Target, bacterial thioredoxin: MAVIEVTDKTFEQEMKEGLVLVDFWAPWCGPCRMQGPILDDLAGELEGSLTVAKLNVDENPEVAGRFGIMSIPTMMVFKDGEAVKTMVGVHRKDQLTDILNPYL

Starting design, an 85-residue minibinder: GFSPEQQEVLEGDLKKLRSYLRRAVVKHKKDREKVKKMVEELMEQDFKNALEDASEEEKKLYKRIHKVLEKKLDEMLDEVLKELQ

Predicted starting complex, target first:
């Protein structure tokens, strides 16, 4: 399953069940482009166990603002609708896997 | 002025500033002074980080851009506050 797009309107529904990693990004963010391929790889590798989502903060300021997402890329992990981790900056796949393991 | 490459950097930073403002306005429920303070701190941190590994030519550019961002902050904040009423 590919990385899904979420918006201010769909966010709560998409976070409601399971383990979801959300990538907060914007087109002008150079480092965000480095994070994308890593997340594509992770989404394929953990298909069935993890949903990977992305949210464009330029188009969706409500969710990003509510969670105080200022620096990007920033990722958040949700487990059954609850935020359990926040990761600021580019993260390697092994770093993300280590962070996610307790919830898998 | 700015060369084409430098203009691209400036445009990116202006978009980044607007993005900071939009999210800060949501976070602080349109409290102008809290928004301005938060965004100024973010701009300064970004500026200091950018200078750390910059060449002398890049430092000159980043300082020029920073001045432009500082000049535009209040105007852009007013625009964002109207937009997100």
């Amino acid at each position: 399953m590919a990385v899904i797009e979420v918006t201010d309107k769909t966010f709560e529904q998409e976070m409601k069940e399971g383990l979801v990693l959300v990538d907060f990004w914007a087109p002008w963010c150079g480092p965000c482009r480095m994070q994308g391929p890593i997340l594509d790889d992770l989404a394929g590798e953990l298909e069935g166990s993890l949903t990977v989502a992305k949210l464009n903060v330029d188009e969706n300021p409500e969710v990003a603002g509510r969670f105080g997402i200022m620096s990007i890329p920033t990722m958040m992990v949700f487990k059954d609708g609850e935020a359990v981790k926040t990761m600021v900056g580019v993260h390697r796949k092994d770093q993300l896997t280590d962070i996610l393991n307790p919830y898998l | 002025g700015f060369s084409p490459e430098q203009q691209e950097v400036l445009e990116g930073d202006l978009k980044k500033l607007r993005s900071y403002l939009r999210r800060a306005v949501v976070k602080h429920k349109k409290d102008r002074e809290k928004v301005k303070k938060m965004v100024e701190e973010l701009m300064e941190q970004d500026f200091k980080n950018a200078l750390e590994d910059a060449s002398e030519e890049e430092k000159k550019l980043y300082k020029r851009i920073h001045k432009v961002l500082e000049k535009k902050l209040d105007e852009m904040l007013d625009e964002v506050l109207k937009e997100l009423q």

The site on thioredoxin combines a helical stretch (Pro61, Glu62, Ala64, Gly65 and Arg66) with the loop residues Trp28, Val57, Asp58, Gly68, Ile69, Met70 and Ile72. The starting binder meets it with Lys16, Ser19, Arg22, Arg23 and Val26 of helix 1, and with Met38 and Leu42 of helix 2.

All structures and effects on binding here are computed, not measured, and reflect how a structure prediction model rates the interface. Each variant makes one change to the binder and is compared with its parent, the running best.

## Variant 1: Lys27 to Leu

Leucine in place of Lys27 improves the modelled interface and is carried forward. The lysine, late in helix 1, only grazes target Gly65 and Gly68, whereas leucine packs against Gly68 and Met70. A nonpolar side chain probably suits this uncharged patch better.

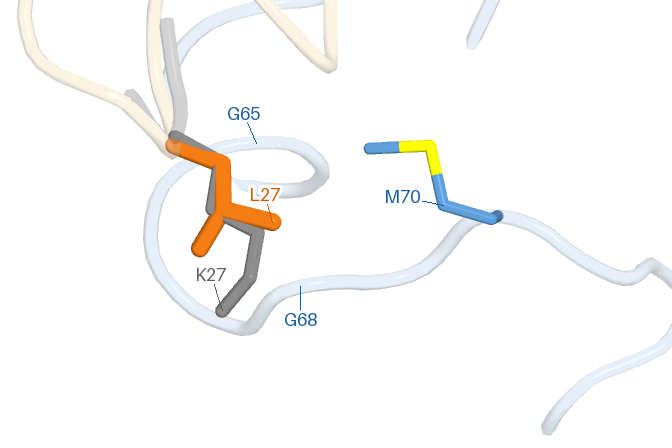
Leucine (orange) in place of binder Lys27 (gray), with target Gly65, Gly68 and Met70 in blue. Dashes in these pictures mark polar contacts in a single prediction; the text goes by what most predictions agree on, which may be fewer bonds.

## Variant 2: Ser19 to Tyr

With tyrosine in place of Ser19, the design scores far below the running best. The serine, on helix 1, hydrogen-bonds to target Asp58, and with tyrosine the binder cannot be placed reliably. The ring may be too large for so close an approach.

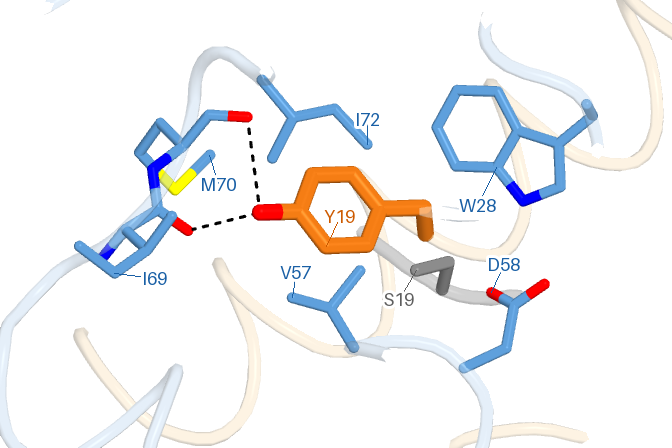
Tyrosine in place of Ser19, with target Trp28, Val57, Asp58, Ile69, Met70 and Ile72.

## Variant 3: Arg23 to Pro

Proline in place of Arg23 is disfavored by the calculation. The arginine lies against target Val57, Pro61, Ala64, Gly65 and Met70 and hydrogen-bonds to the backbone of Ile69 and Met70. The variant gives no dependable complex, plausibly because proline cannot supply those bonds and also strains helix 1.

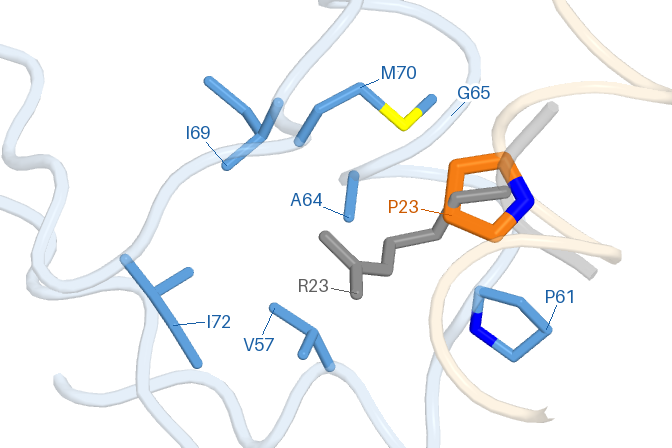
Proline in place of Arg23, overlaid on the earlier design's pose, with target Val57, Pro61, Ala64, Gly65, Ile69, Met70 and Ile72.

## Variant 4: Leu21 to Pro

Proline in place of Leu21 gives much lower predicted affinity. The leucine makes no lasting contact with the target, yet the binder's placement becomes uncertain. Proline lacks the backbone amide hydrogen that helical bonding needs, so it likely distorts helix 1, which carries most of the interface.

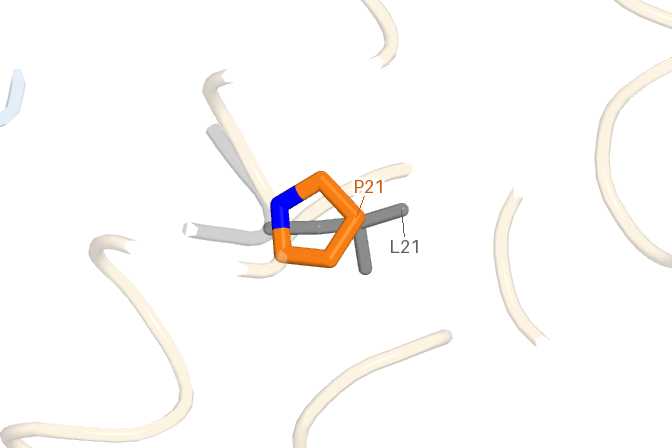
Proline in place of Leu21, with no target residue near enough to draw.

## Variant 5: Arg22 to Ile

Isoleucine in place of Arg22 outperforms the running best in silico and is kept. The arginine rests on target Pro61 and hydrogen-bonds to the backbone of Asp58; isoleucine retains only the Pro61 contact. Elsewhere on helix 1, Lys15 now reaches target Trp28 and Val26 reaches target Pro61. A compact hydrophobic group on the proline ring may seat the helix well enough to outweigh the lost bond.

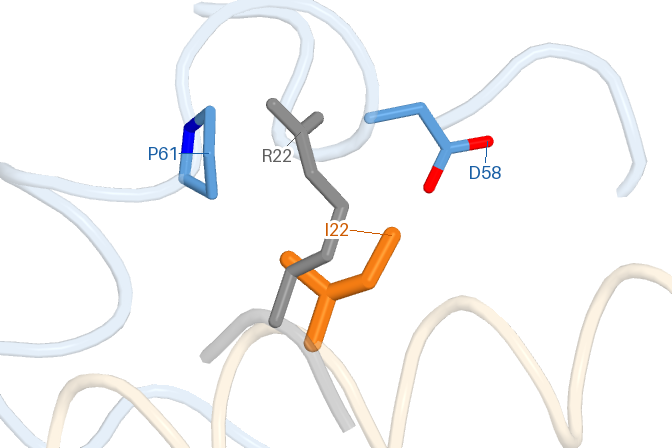
Isoleucine in place of Arg22, with target Asp58 and Pro61.

## Variant 6: Lys15 to Tyr

With tyrosine in place of Lys15, the modelled interface deteriorates. The lysine leans on target Trp28, but tyrosine finds no steady partner, and binder Val26 loses target Pro61. A flexible chain seems to reach the indole from here more easily than a rigid ring.

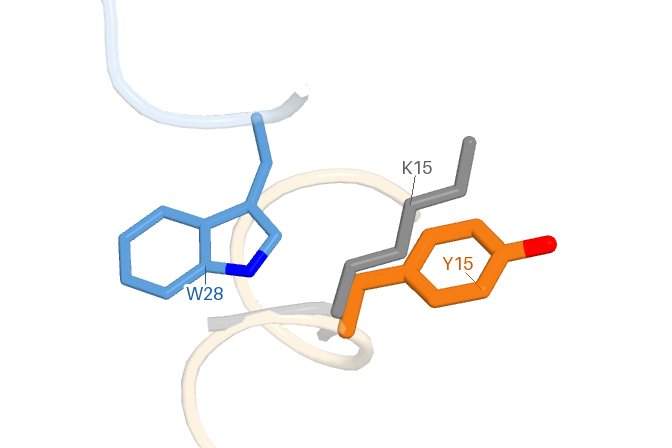
Tyrosine in place of Lys15, with target Trp28.

## Variant 7: Leu27 to Ser

Serine in place of Leu27 scores below the running best. Packing on target Gly68 and Met70 gives way to a hydrogen bond with the Gly65 backbone. Further along the helix, binder Ser19 loses target Trp28 and Asp58, while binder Lys15 leaves Trp28 for target Asp58 and Glu59, forming a salt bridge with the latter. The helix appears to shift, and the new polar contacts do not seem to compensate.

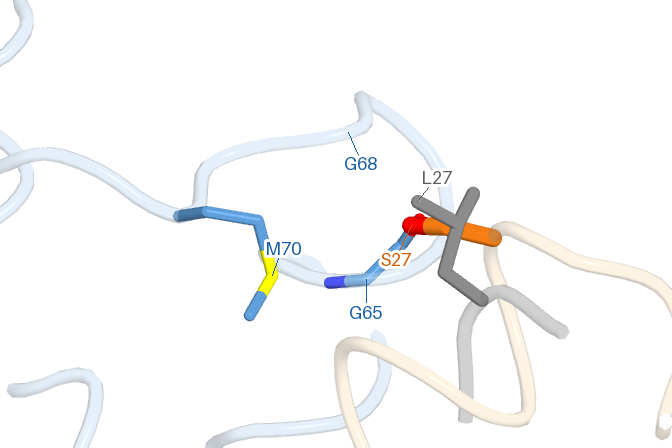
Serine in place of Leu27, with target Gly65, Gly68 and Met70.

## Variant 8: Ser19 to Gln

Glutamine in place of Ser19 is strongly disfavored by the calculation. Serine sits against target Trp28 while bonding to Asp58, and the variant has no well-defined binding mode. Glutamine can also donate hydrogen bonds, so its length is the likelier problem.

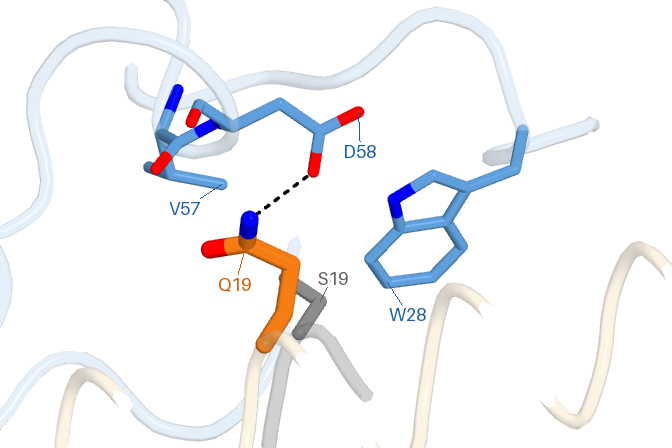
Glutamine in place of Ser19, with target Trp28, Val57 and Asp58.

## Variant 9: Lys16 to Gln

With glutamine in place of Lys16, predicted affinity is far lower. This helix 1 lysine lies against target Trp28, and the model cannot settle on a position for the variant. An indole ring pairs well with lysine's long aliphatic chain and positive charge, which a shorter, neutral amide may fail to replace.

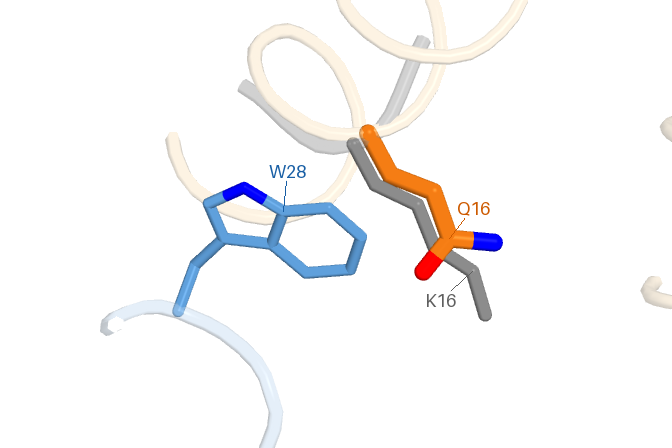
Glutamine in place of Lys16, with target Trp28.

## Variant 10: Gly12 to Thr

Threonine in place of Gly12 scores above the running best and is carried forward. Both residues only brush target Trp28, so the contacts do not explain the gain. Replacing a flexible glycine may steady helix 1.

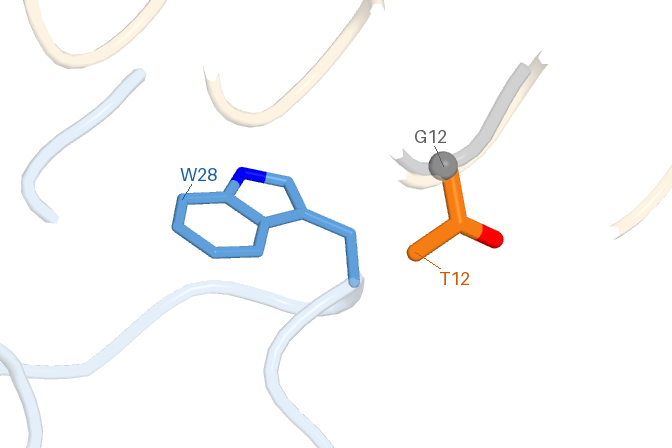
Threonine in place of Gly12, with target Trp28.

## Variant 11: Arg23 to His

Histidine in place of Arg23 underperforms by a wide margin in silico. Arginine spans target Val57, Pro61, Ala64 and Met70 and bonds to the backbone of Ile69 and Met70, whereas histidine yields no trustworthy arrangement. Its short, mostly neutral side chain probably cannot reach the same backbone groups.

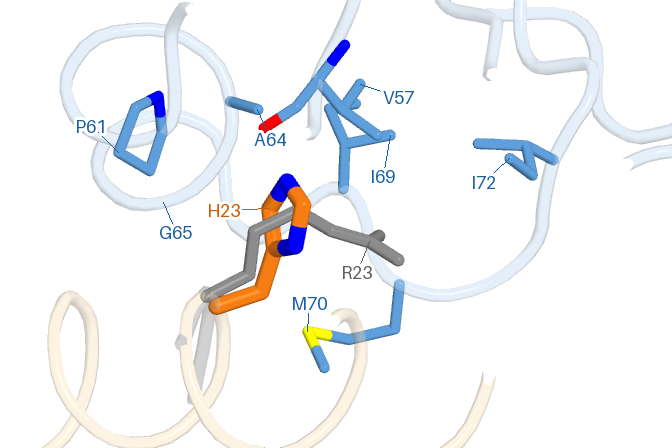
Histidine in place of Arg23, overlaid on the earlier design's pose, with target Val57, Pro61, Ala64, Gly65, Ile69, Met70 and Ile72.

## Variant 12: Arg23 to Ile

Isoleucine in place of Arg23 scores far below the running best, and its docking is left unresolved. The target side chains around the arginine are largely nonpolar, but isoleucine's side chain offers no hydrogen bonds to the backbone of target Ile69 and Met70. The position appears to need both reach and a polar tip.

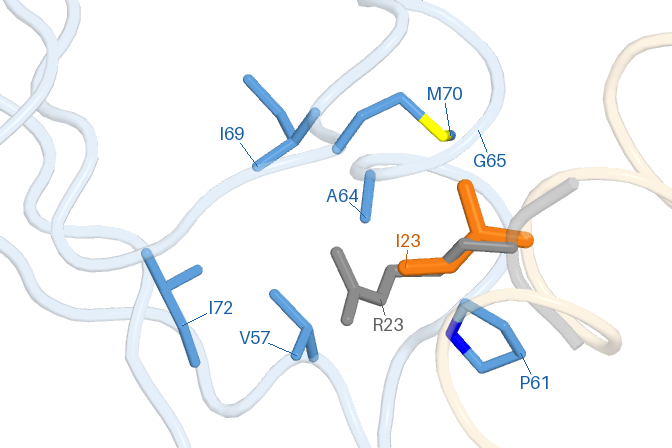
Isoleucine in place of Arg23, with target Val57, Pro61, Ala64, Gly65, Ile69, Met70 and Ile72.

## Variant 13: Ser19 to Asn

With asparagine in place of Ser19, the modelled interface deteriorates sharply. Serine's contacts with target Trp28 and Asp58 give way to an uncertain complex, as with tyrosine and glutamine. All three replacements are larger, which suggests little room beyond a small hydroxyl side chain.

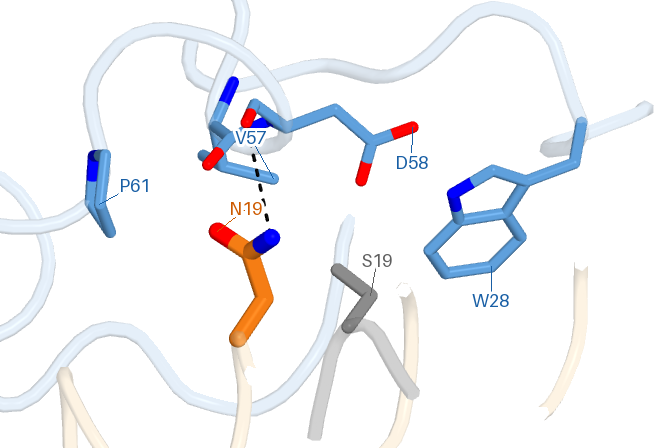
Asparagine in place of Ser19, with target Trp28, Val57, Asp58 and Pro61.

## Variant 14: Leu27 to Thr

Threonine in place of Leu27 lowers predicted affinity. In the running best the leucine covers target Gly68, while threonine hydrogen-bonds to the backbone of target Gly65. Serine makes the same bond and also falls short, so nonpolar packing seems worth more here.

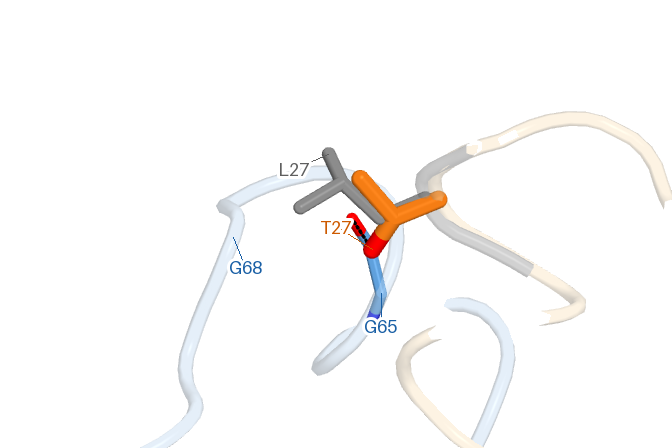
Threonine in place of Leu27, with target Gly65 and Gly68.

## Variant 15: Lys16 to Gln, with Thr12

Glutamine in place of Lys16, now in the binder carrying Thr12, is heavily disfavored by the calculation. This time glutamine does rest on target Trp28, as lysine does, but binder Arg23 loses its contact with target Pro61. Touching the indole is apparently not enough, and lysine's charge or length may matter.

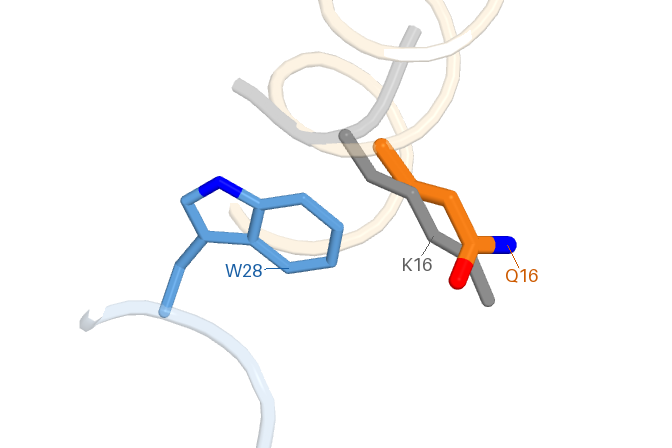
Glutamine in place of Lys16, with target Trp28.

## Variant 16: Ala24 to Val

Valine in place of Ala24 greatly underperforms the running best in silico. The alanine, on helix 1, hardly reaches target Met70, and valine packs against it. However, binder Val26, Leu27 and Met38 lose target Gly65, Gly68 and Met70, respectively. The extra bulk may act as a wedge that lifts its neighbors off the target.

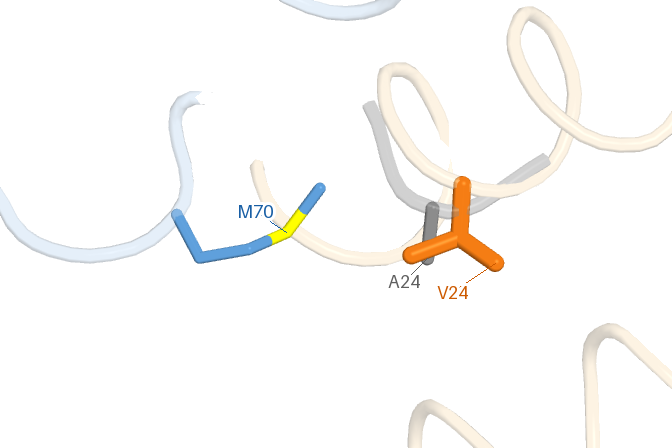
Valine in place of Ala24, with target Met70.

## Variant 17: Lys29 to Asn

With asparagine in place of Lys29, predicted affinity is higher, and the change is kept. The position lies in the loop after helix 1, where neither residue touches the target consistently, so contacts offer no explanation. One possibility is less charge repulsion near target Arg66.

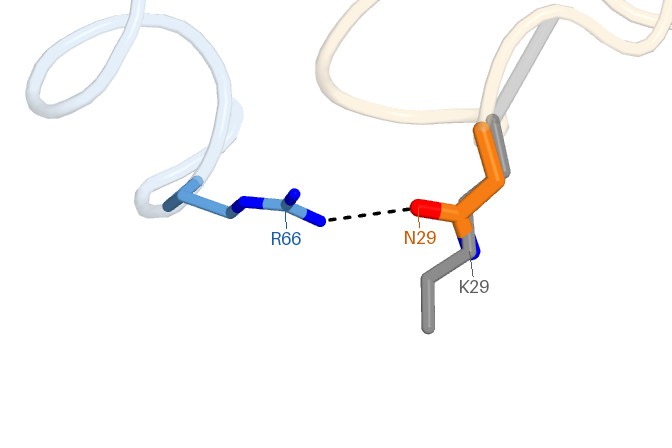
Asparagine in place of Lys29, with target Arg66.

## Variant 18: Leu42 to Trp

Tryptophan in place of Leu42 scores far below the running best. Leucine reaches from helix 2 to target Met70, whereas tryptophan holds no stable target contact and binder Tyr20 now meets Met70. The large ring probably does not fit the leucine's space and disturbs the packing around it.

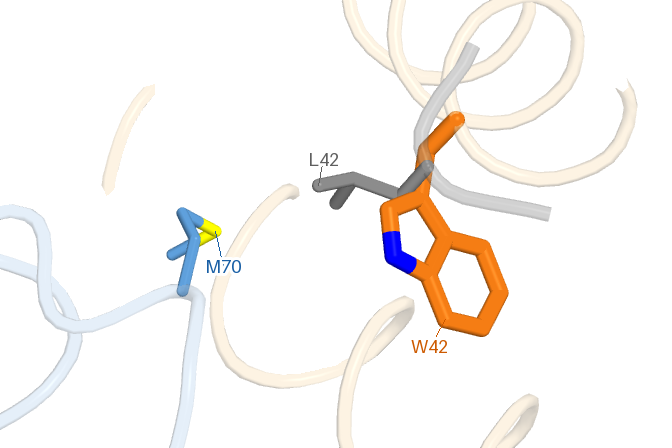
Tryptophan in place of Leu42, with target Met70.

## The overall best design

The best design is variant 17, which carries Thr12, Ile22, Leu27 and Asn29. It scores far above the starting design, and its interface is predicted with confidence.

Final sequence: GFSPEQQEVLETDLKKLRSYLIRAVVLHNKDREKVKKMVEELMEQDFKNALEDASEEEKKLYKRIHKVLEKKLDEMLDEVLKELQ

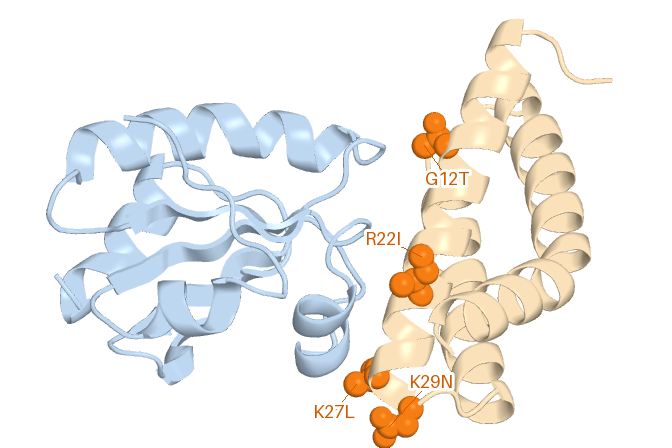
The whole final complex, with the target pale blue, the binder pale orange and the side chains that differ from the start as orange spheres.

## What this target wants

The predictions favor a helix laid across the site, with binder Lys16, Ser19 and Arg23 on one face. Arg23 supplies a long side chain that packs on target Val57, Ala64 and Met70 and bonds to the backbone of Ile69 and Met70. Binder Ser19 fits a small hydroxyl beside target Trp28 and Asp58, and the lysines at binder positions 15 and 16 lie against the Trp28 ring.

Around these, the calculation prefers medium-sized hydrophobic residues on the binder: Ile22 on target Pro61, Leu27 on target Gly68 and Leu42 on target Met70. Binder Val26 and Met38 add similar packing, though neither is varied here. At the edges, threonine at binder position 12 and asparagine at 29 are favored for reasons the contacts leave open.

On the binder, the predictions argue against proline within helix 1, added bulk at positions 19, 24 and 42, shorter substitutes for Arg23, tyrosine at 15, glutamine at 16 and small polar residues at 27. A new contact is not favored for its own sake, so each change is best judged together with what its neighbors keep or lose.